# Reading a nanobody interface on a Parvularcula Hpt domain

The starting design is a 118-residue nanobody that sits against a helical surface of its target, an Hpt domain-containing protein from Parvularcula.

Target sequence: MGQIIDDEQITMLVQGAGVEAVIPILEAYWESNDELTAALEKGISAESPTDIAATAHGLKGSSANLGAMLVADRAKEIELAAKSGDLNMVRELFQKLPKDIAETRTAFDAIIESAAA

Starting nanobody: QVQLVEYGGGSVQAGGYLRLSCVASGSIEIFDYMGWYRQAPGKERELVASITRFGTTRYADSVKGRFTISRDNAKNTVYLQMNSLKPEDTAVYYCAAVDLAGDFSLYWGQGTQVTVSS

Predicted complex (target, then binder):
Amino acid sequence: MGQIIDDEQITMLVQGAGVEAVIPILEAYWESNDELTAALEKGISAESPTDIAATAHGLKGSSANLGAMLVADRAKEIELAAKSGDLNMVRELFQKLPKDIAETRTAFDAIIESAAA
Amino acid sequence: QVQLVEYGGGSVQAGGYLRLSCVASGSIEIFDYMGWYRQAPGKERELVASITRFGTTRYADSVKGRFTISRDNAKNTVYLQMNSLKPEDTAVYYCAAVDLAGDFSLYWGQGTQVTVSS
Repeated sequence: MGQIIDDEQITMLVQGAGVEAVIPILEAYWESNDELTAALEKGISAESPTDIAATAHGLKGSSANLGAMLVADRAKEIELAAKSGDLNMVRELFQKLPKDIAETRTAFDAIIESAAA
Repeated sequence: QVQLVEYGGGSVQAGGYLRLSCVASGSIEIFDYMGWYRQAPGKERELVASITRFGTTRYADSVKGRFTISRDNAKNTVYLQMNSLKPEDTAVYYCAAVDLAGDFSLYWGQGTQVTVSS
């Protein structure tokens, strides 16, 4: 199974901007994640592979950039399924996304708690 | 290529006010995170205030109620309104920004000096 997070990017952010910068940057990520997840749902409801693929691509990029690898990997699967026109696979994968996000949030929270101690 | 430039620093007496601005130039239209940091002589750089693309703000306890961060996405600019200034606010103030959707780049300005005399 792939990693939930890669903490290399968070470590570099701590070194460059300090640990107190991590909290608001993660908050910015979670807000962006919420927007993109809602847009994915809209694209799925509209049965628009183009909208789904574009939105999934954005989620994949921002997640990978931060080291949210579980979410990035799921978004990649959704993007590829949308590009192939397989809307049933998209729906199946999207149903798994809330758990992926919850696990990722828990993993980042643990890093923050450890760095703040 | 992105550049951040801070404006509005200067010297004021305690109790005074200043407004800093940070203008971003380059290809990125909206940053997911923009923040103001400061570094006083002999101290580590600290986060003063931050604002997300969606307007969520955070403040250091030492400035809460006195400083206000805001952004104007049309001008690609973030502001720090600093009221009721104290000598301990004396520092070089830096603007920072992050674009999570593009590449993972942490951008910094060159800083602007704020000096508050008693």

All structures and binding effects here are computed, not measured, and may be mistaken. Numbering runs sequentially along each chain rather than following an antibody scheme.

The nanobody's CDR2 loop faces an acidic stretch of the target formed by E27, E31 and E35. Y33 in CDR1 rests on target P24 and I25, while framework residues Y37 and W108 cover target A21 and A17, respectively. CDR3 lays L100 against target Y29 and hydrogen-bonds through its backbone to target N65. Each mutant is built on the running best, initially this design, and compared with it.

## A101Q

Problem: Does the A101Q mutant, in CDR3, show enhanced predicted affinity over the running best?

Solution: No, predicted affinity is comparable. Alanine only grazes target S62 and N65, and glutamine merely extends that light touch to target G58. The longer side chain seems to find no firm partner, and A101 stays.

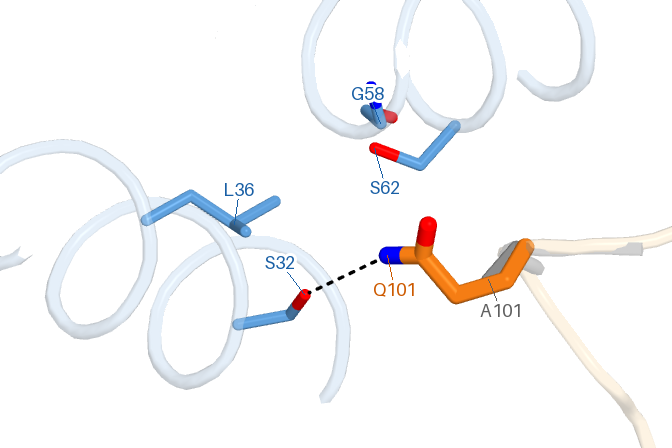
A101Q near target S32, L36, G58 and S62, with the old side chain gray, the new one orange and target residues blue. In every panel, a dashed line is a polar contact in that particular model; the text follows the consensus of the predictions, so the two can differ.

## F54Y

Problem: In which direction does F54Y, in CDR2, shift predicted affinity?

Solution: Downward; affinity is expected to drop. Phenylalanine lies against target E31 and E35. Tyrosine adds only a hydroxyl, yet the mutant cannot be placed reliably on the target, so its contacts offer no explanation. F54 stays.

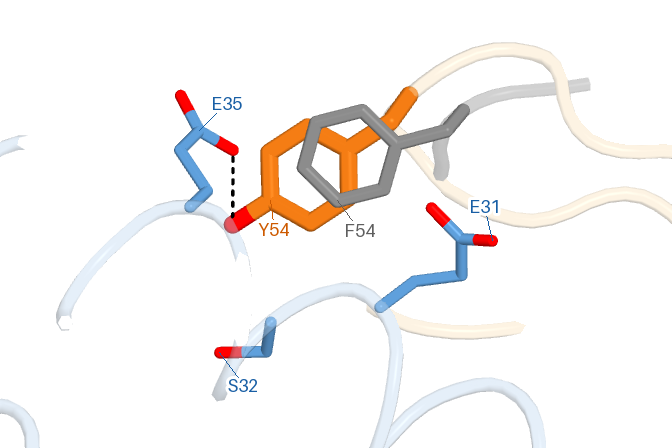
F54Y beside target E31, S32 and E35.

## R58H

Problem: What verdict would you give R58H, in CDR2?

Solution: Favourable; predicted binding goes up. Arginine rests on target P24 and forms a salt bridge with target E27. Histidine keeps the proline contact but gives up the bridge, and binder S50 also loosens from that proline. These losses do not explain the gain, though a compact ring may suit the proline better than a long, flexible chain. R58H is carried forward.

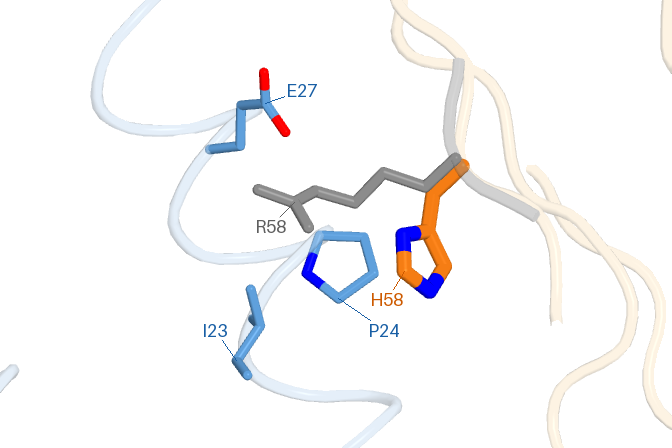
R58H beside target I23, P24 and E27.

## R53N

Problem: Does R53N, in CDR2, enhance predicted affinity over the running best?

Solution: No, predicted affinity is diminished. Arginine forms a salt bridge with target E35, whereas the shorter, neutral asparagine holds no lasting contact. This charge pair appears to matter more than the one R58 made. R53 stays.

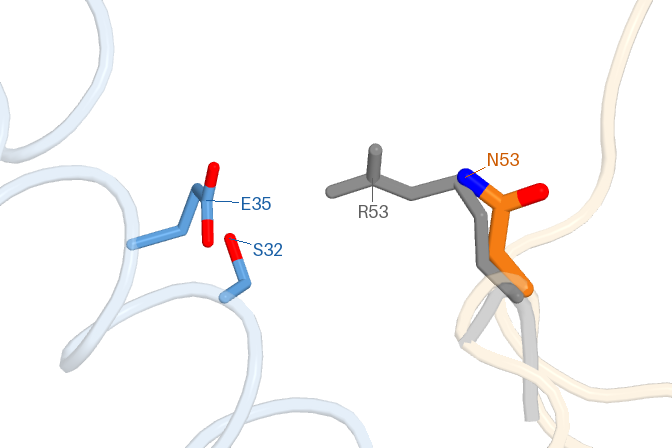
R53N near target S32 and E35.

## D103S

Problem: Which way does D103S, in CDR3, move predicted affinity?

Solution: Neither way; computed affinity is about unchanged. Aspartate and serine both just brush target N65, which suggests that the negative charge contributes little here. The running best stands.

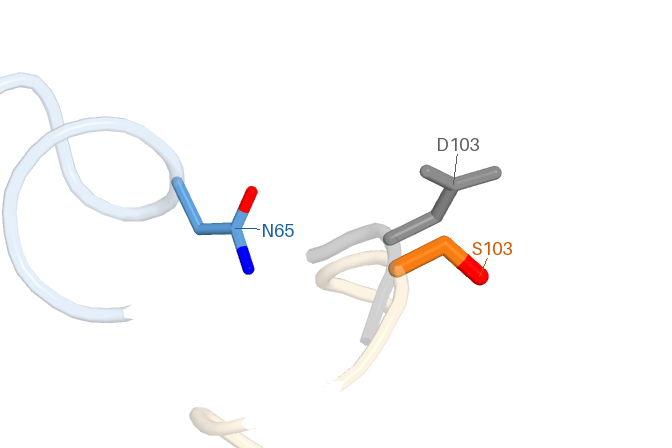
D103S near target N65.

## F104S

Problem: How would you judge F104S, in CDR3?

Solution: Favourable; modelled binding improves. Phenylalanine spreads over target Q9, L13, N65 and L66. Serine leaves the leucines, stays against Q9 and N65, and gains a backbone-mediated hydrogen bond with Q9. Binder Y37 and L106 also settle against target A17, so removing the bulky ring may let the surrounding surface seat better. F104S joins the running best.

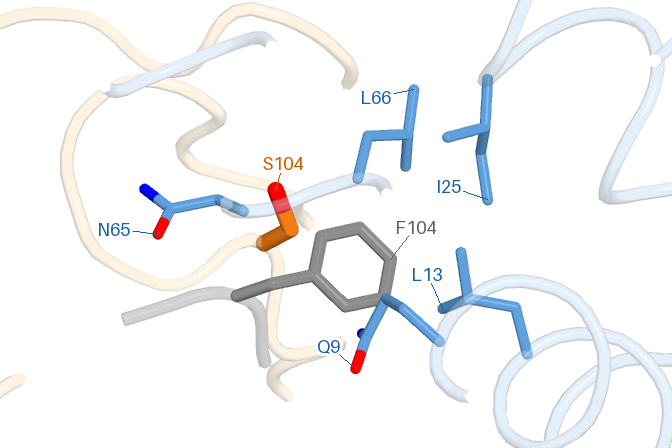
F104S among target Q9, L13, I25, N65 and L66.

## F54Y with R58H and F104S in place

Problem: Does F54Y enhance predicted affinity on this updated background?

Solution: No, predicted affinity is greatly diminished. Tyrosine keeps phenylalanine's packing against target E31 and E35 and adds a hydrogen bond to E35. However, binder R53 loses its salt bridge to that same glutamate, and binder Y37 leaves target A17. The hydroxyl may be displacing a more valuable partner. F54 stays.

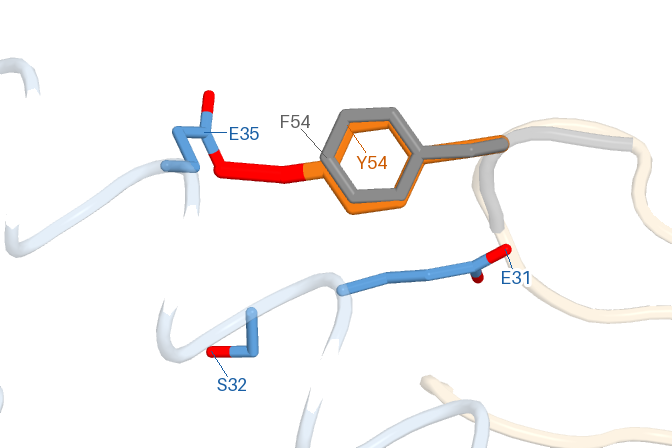
F54Y with target E31, S32 and E35.

## Y33F

Problem: In which direction does Y33F, in CDR1, shift predicted affinity?

Solution: Upward; affinity is expected to rise. Either ring rests on target P24 and I25, a nonpolar patch that plausibly has little use for a hydroxyl.

The framework contacts change too. Binder Y37 leaves target A21 and hydrogen-bonds to the backbone of target A17, while binder L47 gains packing and a backbone hydrogen bond with target E20. Binder S104 loses its bond to target Q9. The benefit may come partly from this wider resettling. Y33F is kept.

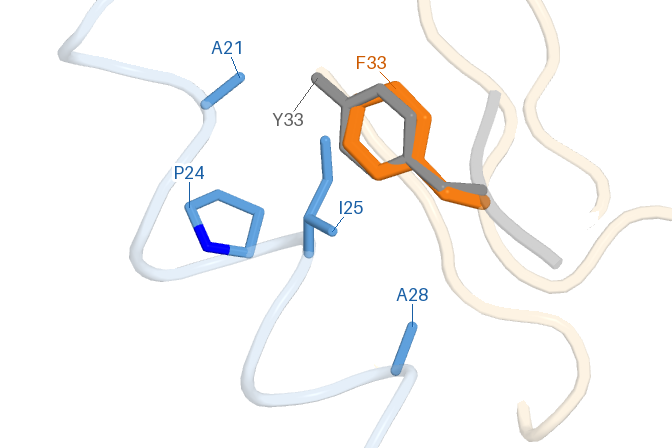
Y33F beside target A21, P24, I25 and A28.

## L106P

Problem: What verdict would you give L106P, in CDR3?

Solution: Favourable; computed binding goes up. Leucine touches target A17, while proline covers target G16 as well. These small residues leave room for a compact ring to approach, and proline may also stiffen the loop. The gain comes although binder L47 and G102 lose their backbone hydrogen bonds to target E20 and N65, respectively. L106P is carried forward.

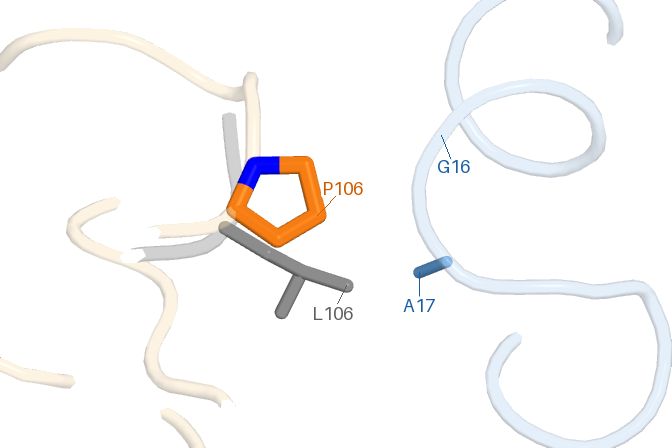
L106P beside target G16 and A17.

## V98F

Problem: Does the V98F mutant, in CDR3, show enhanced predicted affinity?

Solution: No, it is predicted to be comparable. Valine scarcely reaches target I25, whereas phenylalanine presses against target L13, I25 and L66, and binder G102 regains its backbone bond to target N65. Accommodating the ring may cost as much as the extra packing earns. The substitution is set aside.

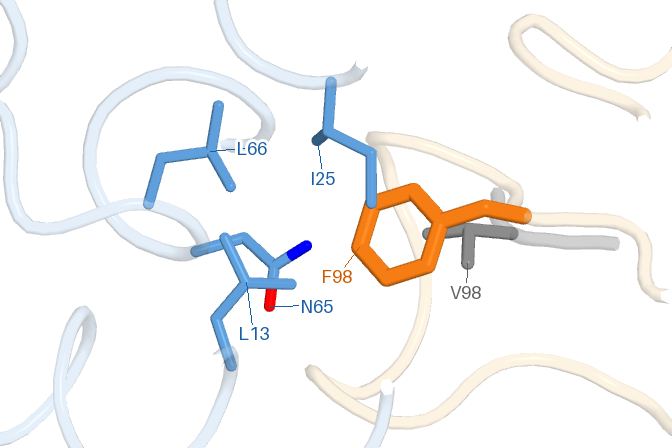
V98F among target L13, I25, N65 and L66.

## T52L

Problem: Which way does T52L, in CDR2, move predicted affinity?

Solution: Downward; modelled affinity drops sharply. Threonine sits on target A28 and hydrogen-bonds to target E31. Leucine contacts target P24, E27 and A28, and binder H58 gains a hydrogen bond to target E27. None of this appears to replace a small hydroxyl-bearing partner for target E31. T52 stays.

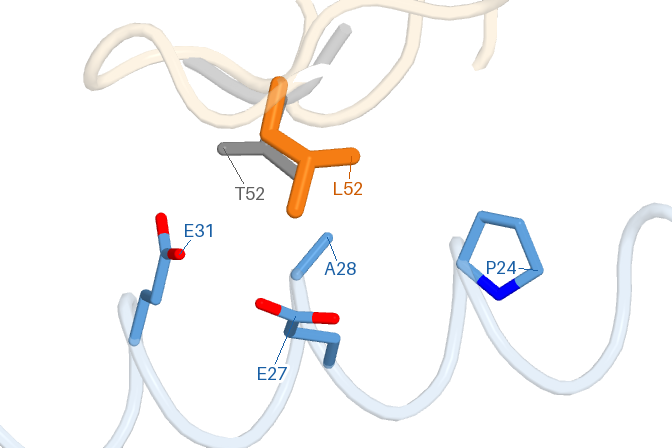
T52L beside target P24, E27, A28 and E31.

## R53D

Problem: How would you judge R53D, in CDR2?

Solution: Strongly unfavourable; predicted binding falls steeply. The arginine that pairs with target E35 is gone, and no dependable bound arrangement emerges. Repulsion between aspartate and the target's glutamates is a reasonable inference. R53 is retained.

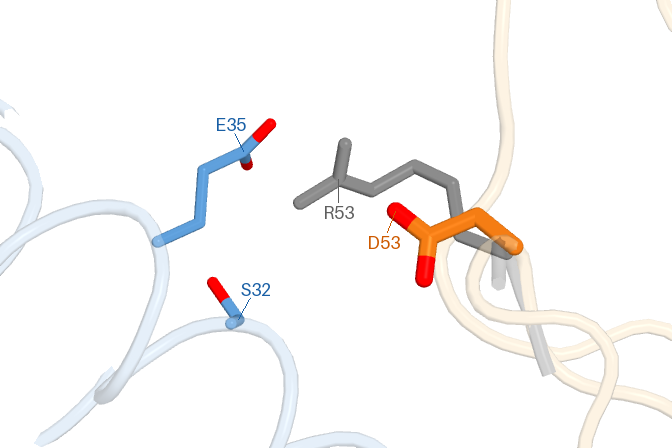
R53D laid onto the earlier design's pose, near target S32 and E35.

## F54V

Problem: Does F54V, in CDR2, enhance predicted affinity over the running best?

Solution: No, predicted affinity is much diminished. Phenylalanine spans target E31 and E35, but valine reaches only E31. Glutamates have nonpolar stems beneath their charged tips, and a broad ring probably covers them better than a short branch. F54 stays.

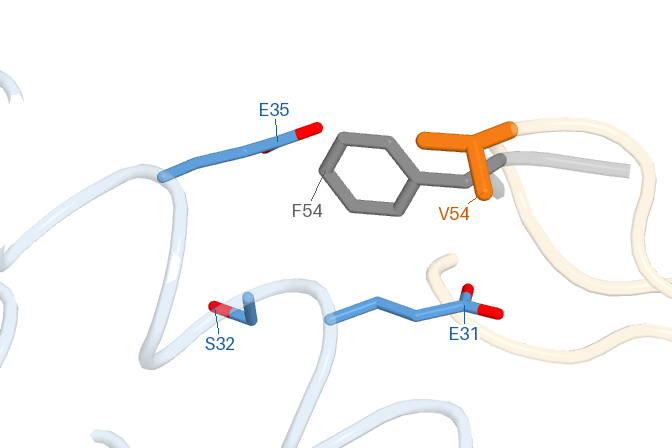
F54V beside target E31, S32 and E35.

## D32G and L100V

Problem: In which direction do D32G in CDR1 and L100V in CDR3 together shift predicted affinity?

Solution: Downward; affinity is expected to drop a long way. Binder D32 only skims target A28 and S32, while L100 nestles among target I25, Y29 and S62 and makes a backbone hydrogen bond with target N65. The mutant has no trustworthy placement. Valine may be too short, or glycine may loosen CDR1, but the effects cannot be separated. Neither substitution is kept.

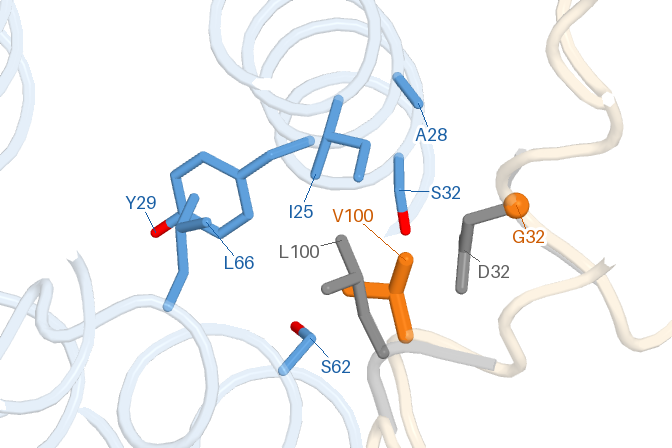
D32G and L100V laid onto the earlier design's pose, with target I25, A28, Y29, S32, S62 and L66.

## R53M

Problem: What verdict would you give R53M, in CDR2?

Solution: Unfavourable; computed binding goes down. Methionine is long but uncharged, and it replaces the salt bridge to target E35 with no stable contact. Binder L47 regains its backbone bond to target E20, while L100 slips from target S62. Taken with asparagine and aspartate, this suggests that the position needs positive charge. R53 stays.

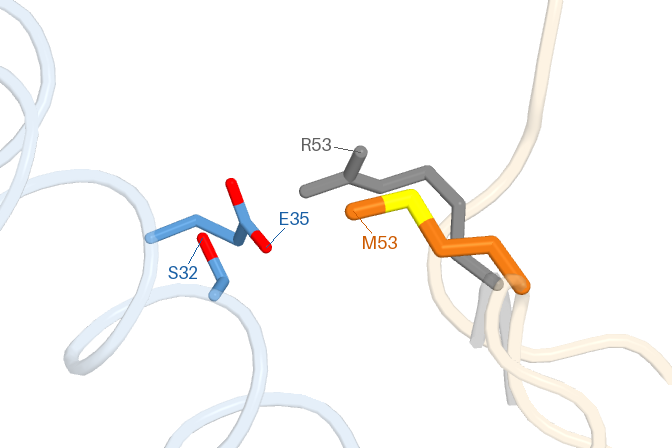
R53M near target S32 and E35.

## L100K

Problem: Does the L100K mutant, in CDR3, show enhanced predicted affinity?

Solution: No, modelled affinity is severely diminished. Leucine fits against target I25, Y29 and S62, whereas the lysine mutant's position on the target is uncertain. Burying a charge in this largely nonpolar site would probably be costly. L100 stays.

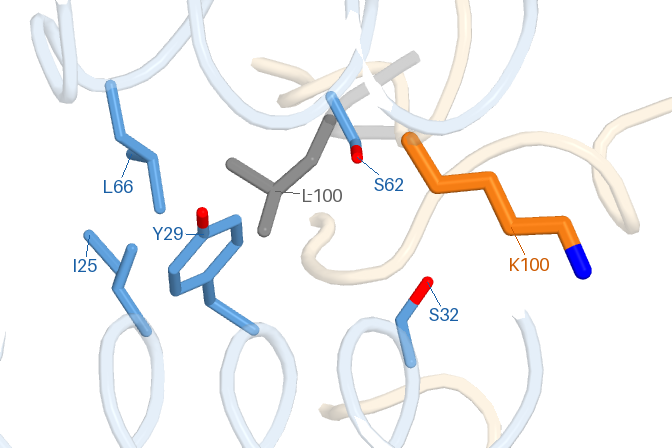
L100K among target I25, Y29, S32, S62 and L66.

## S50G

Problem: Which way does S50G, in CDR2, move predicted affinity?

Solution: Downward; predicted affinity drops steeply. Serine has only glancing contact with target P24, and glycine has none that persists. Binder L100 leaves target S62, while G102 recovers its backbone bond to target N65. These changes hardly explain so large a loss; perhaps serine supports the shape of CDR2. S50 stays.

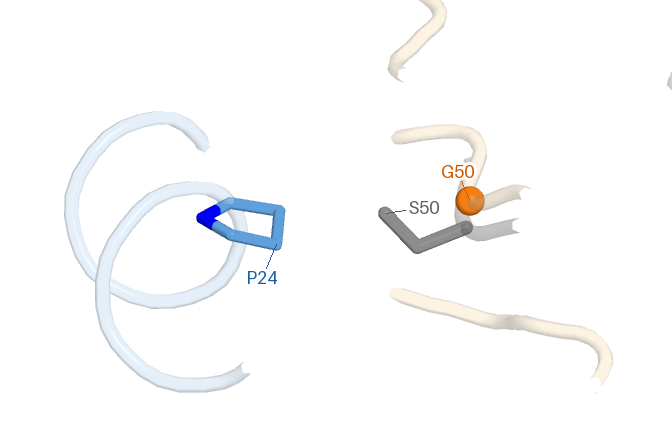
S50G near target P24.

## T56I

Problem: How would you judge T56I, in CDR2?

Solution: Strongly unfavourable; modelled binding goes far down. Threonine leans on target E27 and hydrogen-bonds to target E31. Isoleucine touches both but has no hydroxyl to offer, and binder L100 loses its packing against target S62. As with T52L, nonpolar bulk seems a poor exchange for a bond to this glutamate. T56 stays.

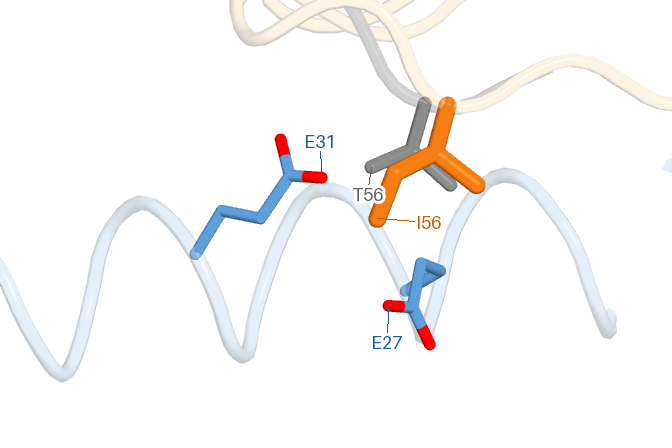
T56I beside target E27 and E31.

## V98I and D103S

Problem: Do V98I and D103S, both in CDR3, together enhance predicted affinity?

Solution: Yes, predicted affinity is enhanced. Isoleucine rests against target I25, which valine only grazes, and does so with less bulk than phenylalanine. S103, like the aspartate, merely brushes target N65. Elsewhere, binder D32 gains a hydrogen bond to target S32. D103S alone is neutral on an earlier background, but V98I is never tested alone, so the credit belongs to the pair. Both are kept.

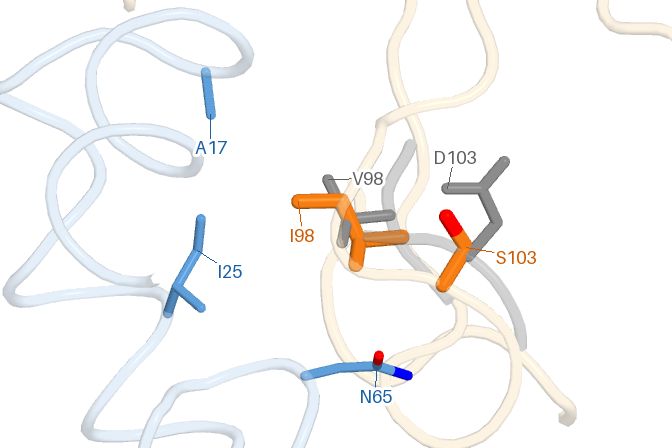
V98I and D103S with target A17, I25 and N65.

## The final design

The overall best carries Y33F, R58H, V98I, D103S, F104S and L106P. It is predicted to bind far better than the starting design, and its interface is modelled with confidence.

Final nanobody: QVQLVEYGGGSVQAGGYLRLSCVASGSIEIFDFMGWYRQAPGKERELVASITRFGTTHYADSVKGRFTISRDNAKNTVYLQMNSLKPEDTAVYYCAAIDLAGSSSPYWGQGTQVTVSS

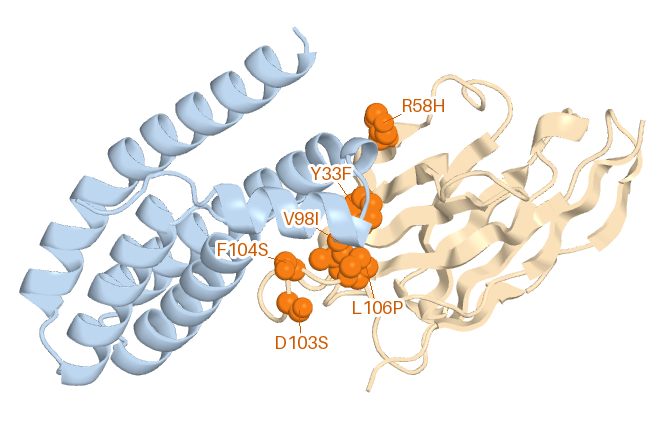
The whole final complex, with the target pale blue, the binder pale orange and side chains that differ from the start as orange spheres.

## What this target wants

Along the acidic stretch, the predictions favour a precise set of CDR2 partners: positive R53 for target E35, the hydroxyls of T52 and T56 for target E31, and the plain ring of F54 across both glutamates.

On the neighbouring surface, they favour fit over sheer size. Binder F33 and H58 lay rings against target P24, I98 meets target I25, and L100 supplies a nonpolar side chain for target Y29 and S62. Small S104 sits by target N65, compact P106 covers target G16 and A17, and framework Y37 and L47 hold target A17 and E20.

The predictions argue against removing or reversing the charge at binder position 53, replacing either threonine with nonpolar bulk, adding a hydroxyl to F54 or shrinking it, putting a charge at 100, or placing glycine at 50. They also show that extra contacts alone are no guarantee of improvement, especially when an existing partner of target E31 or E35 is lost.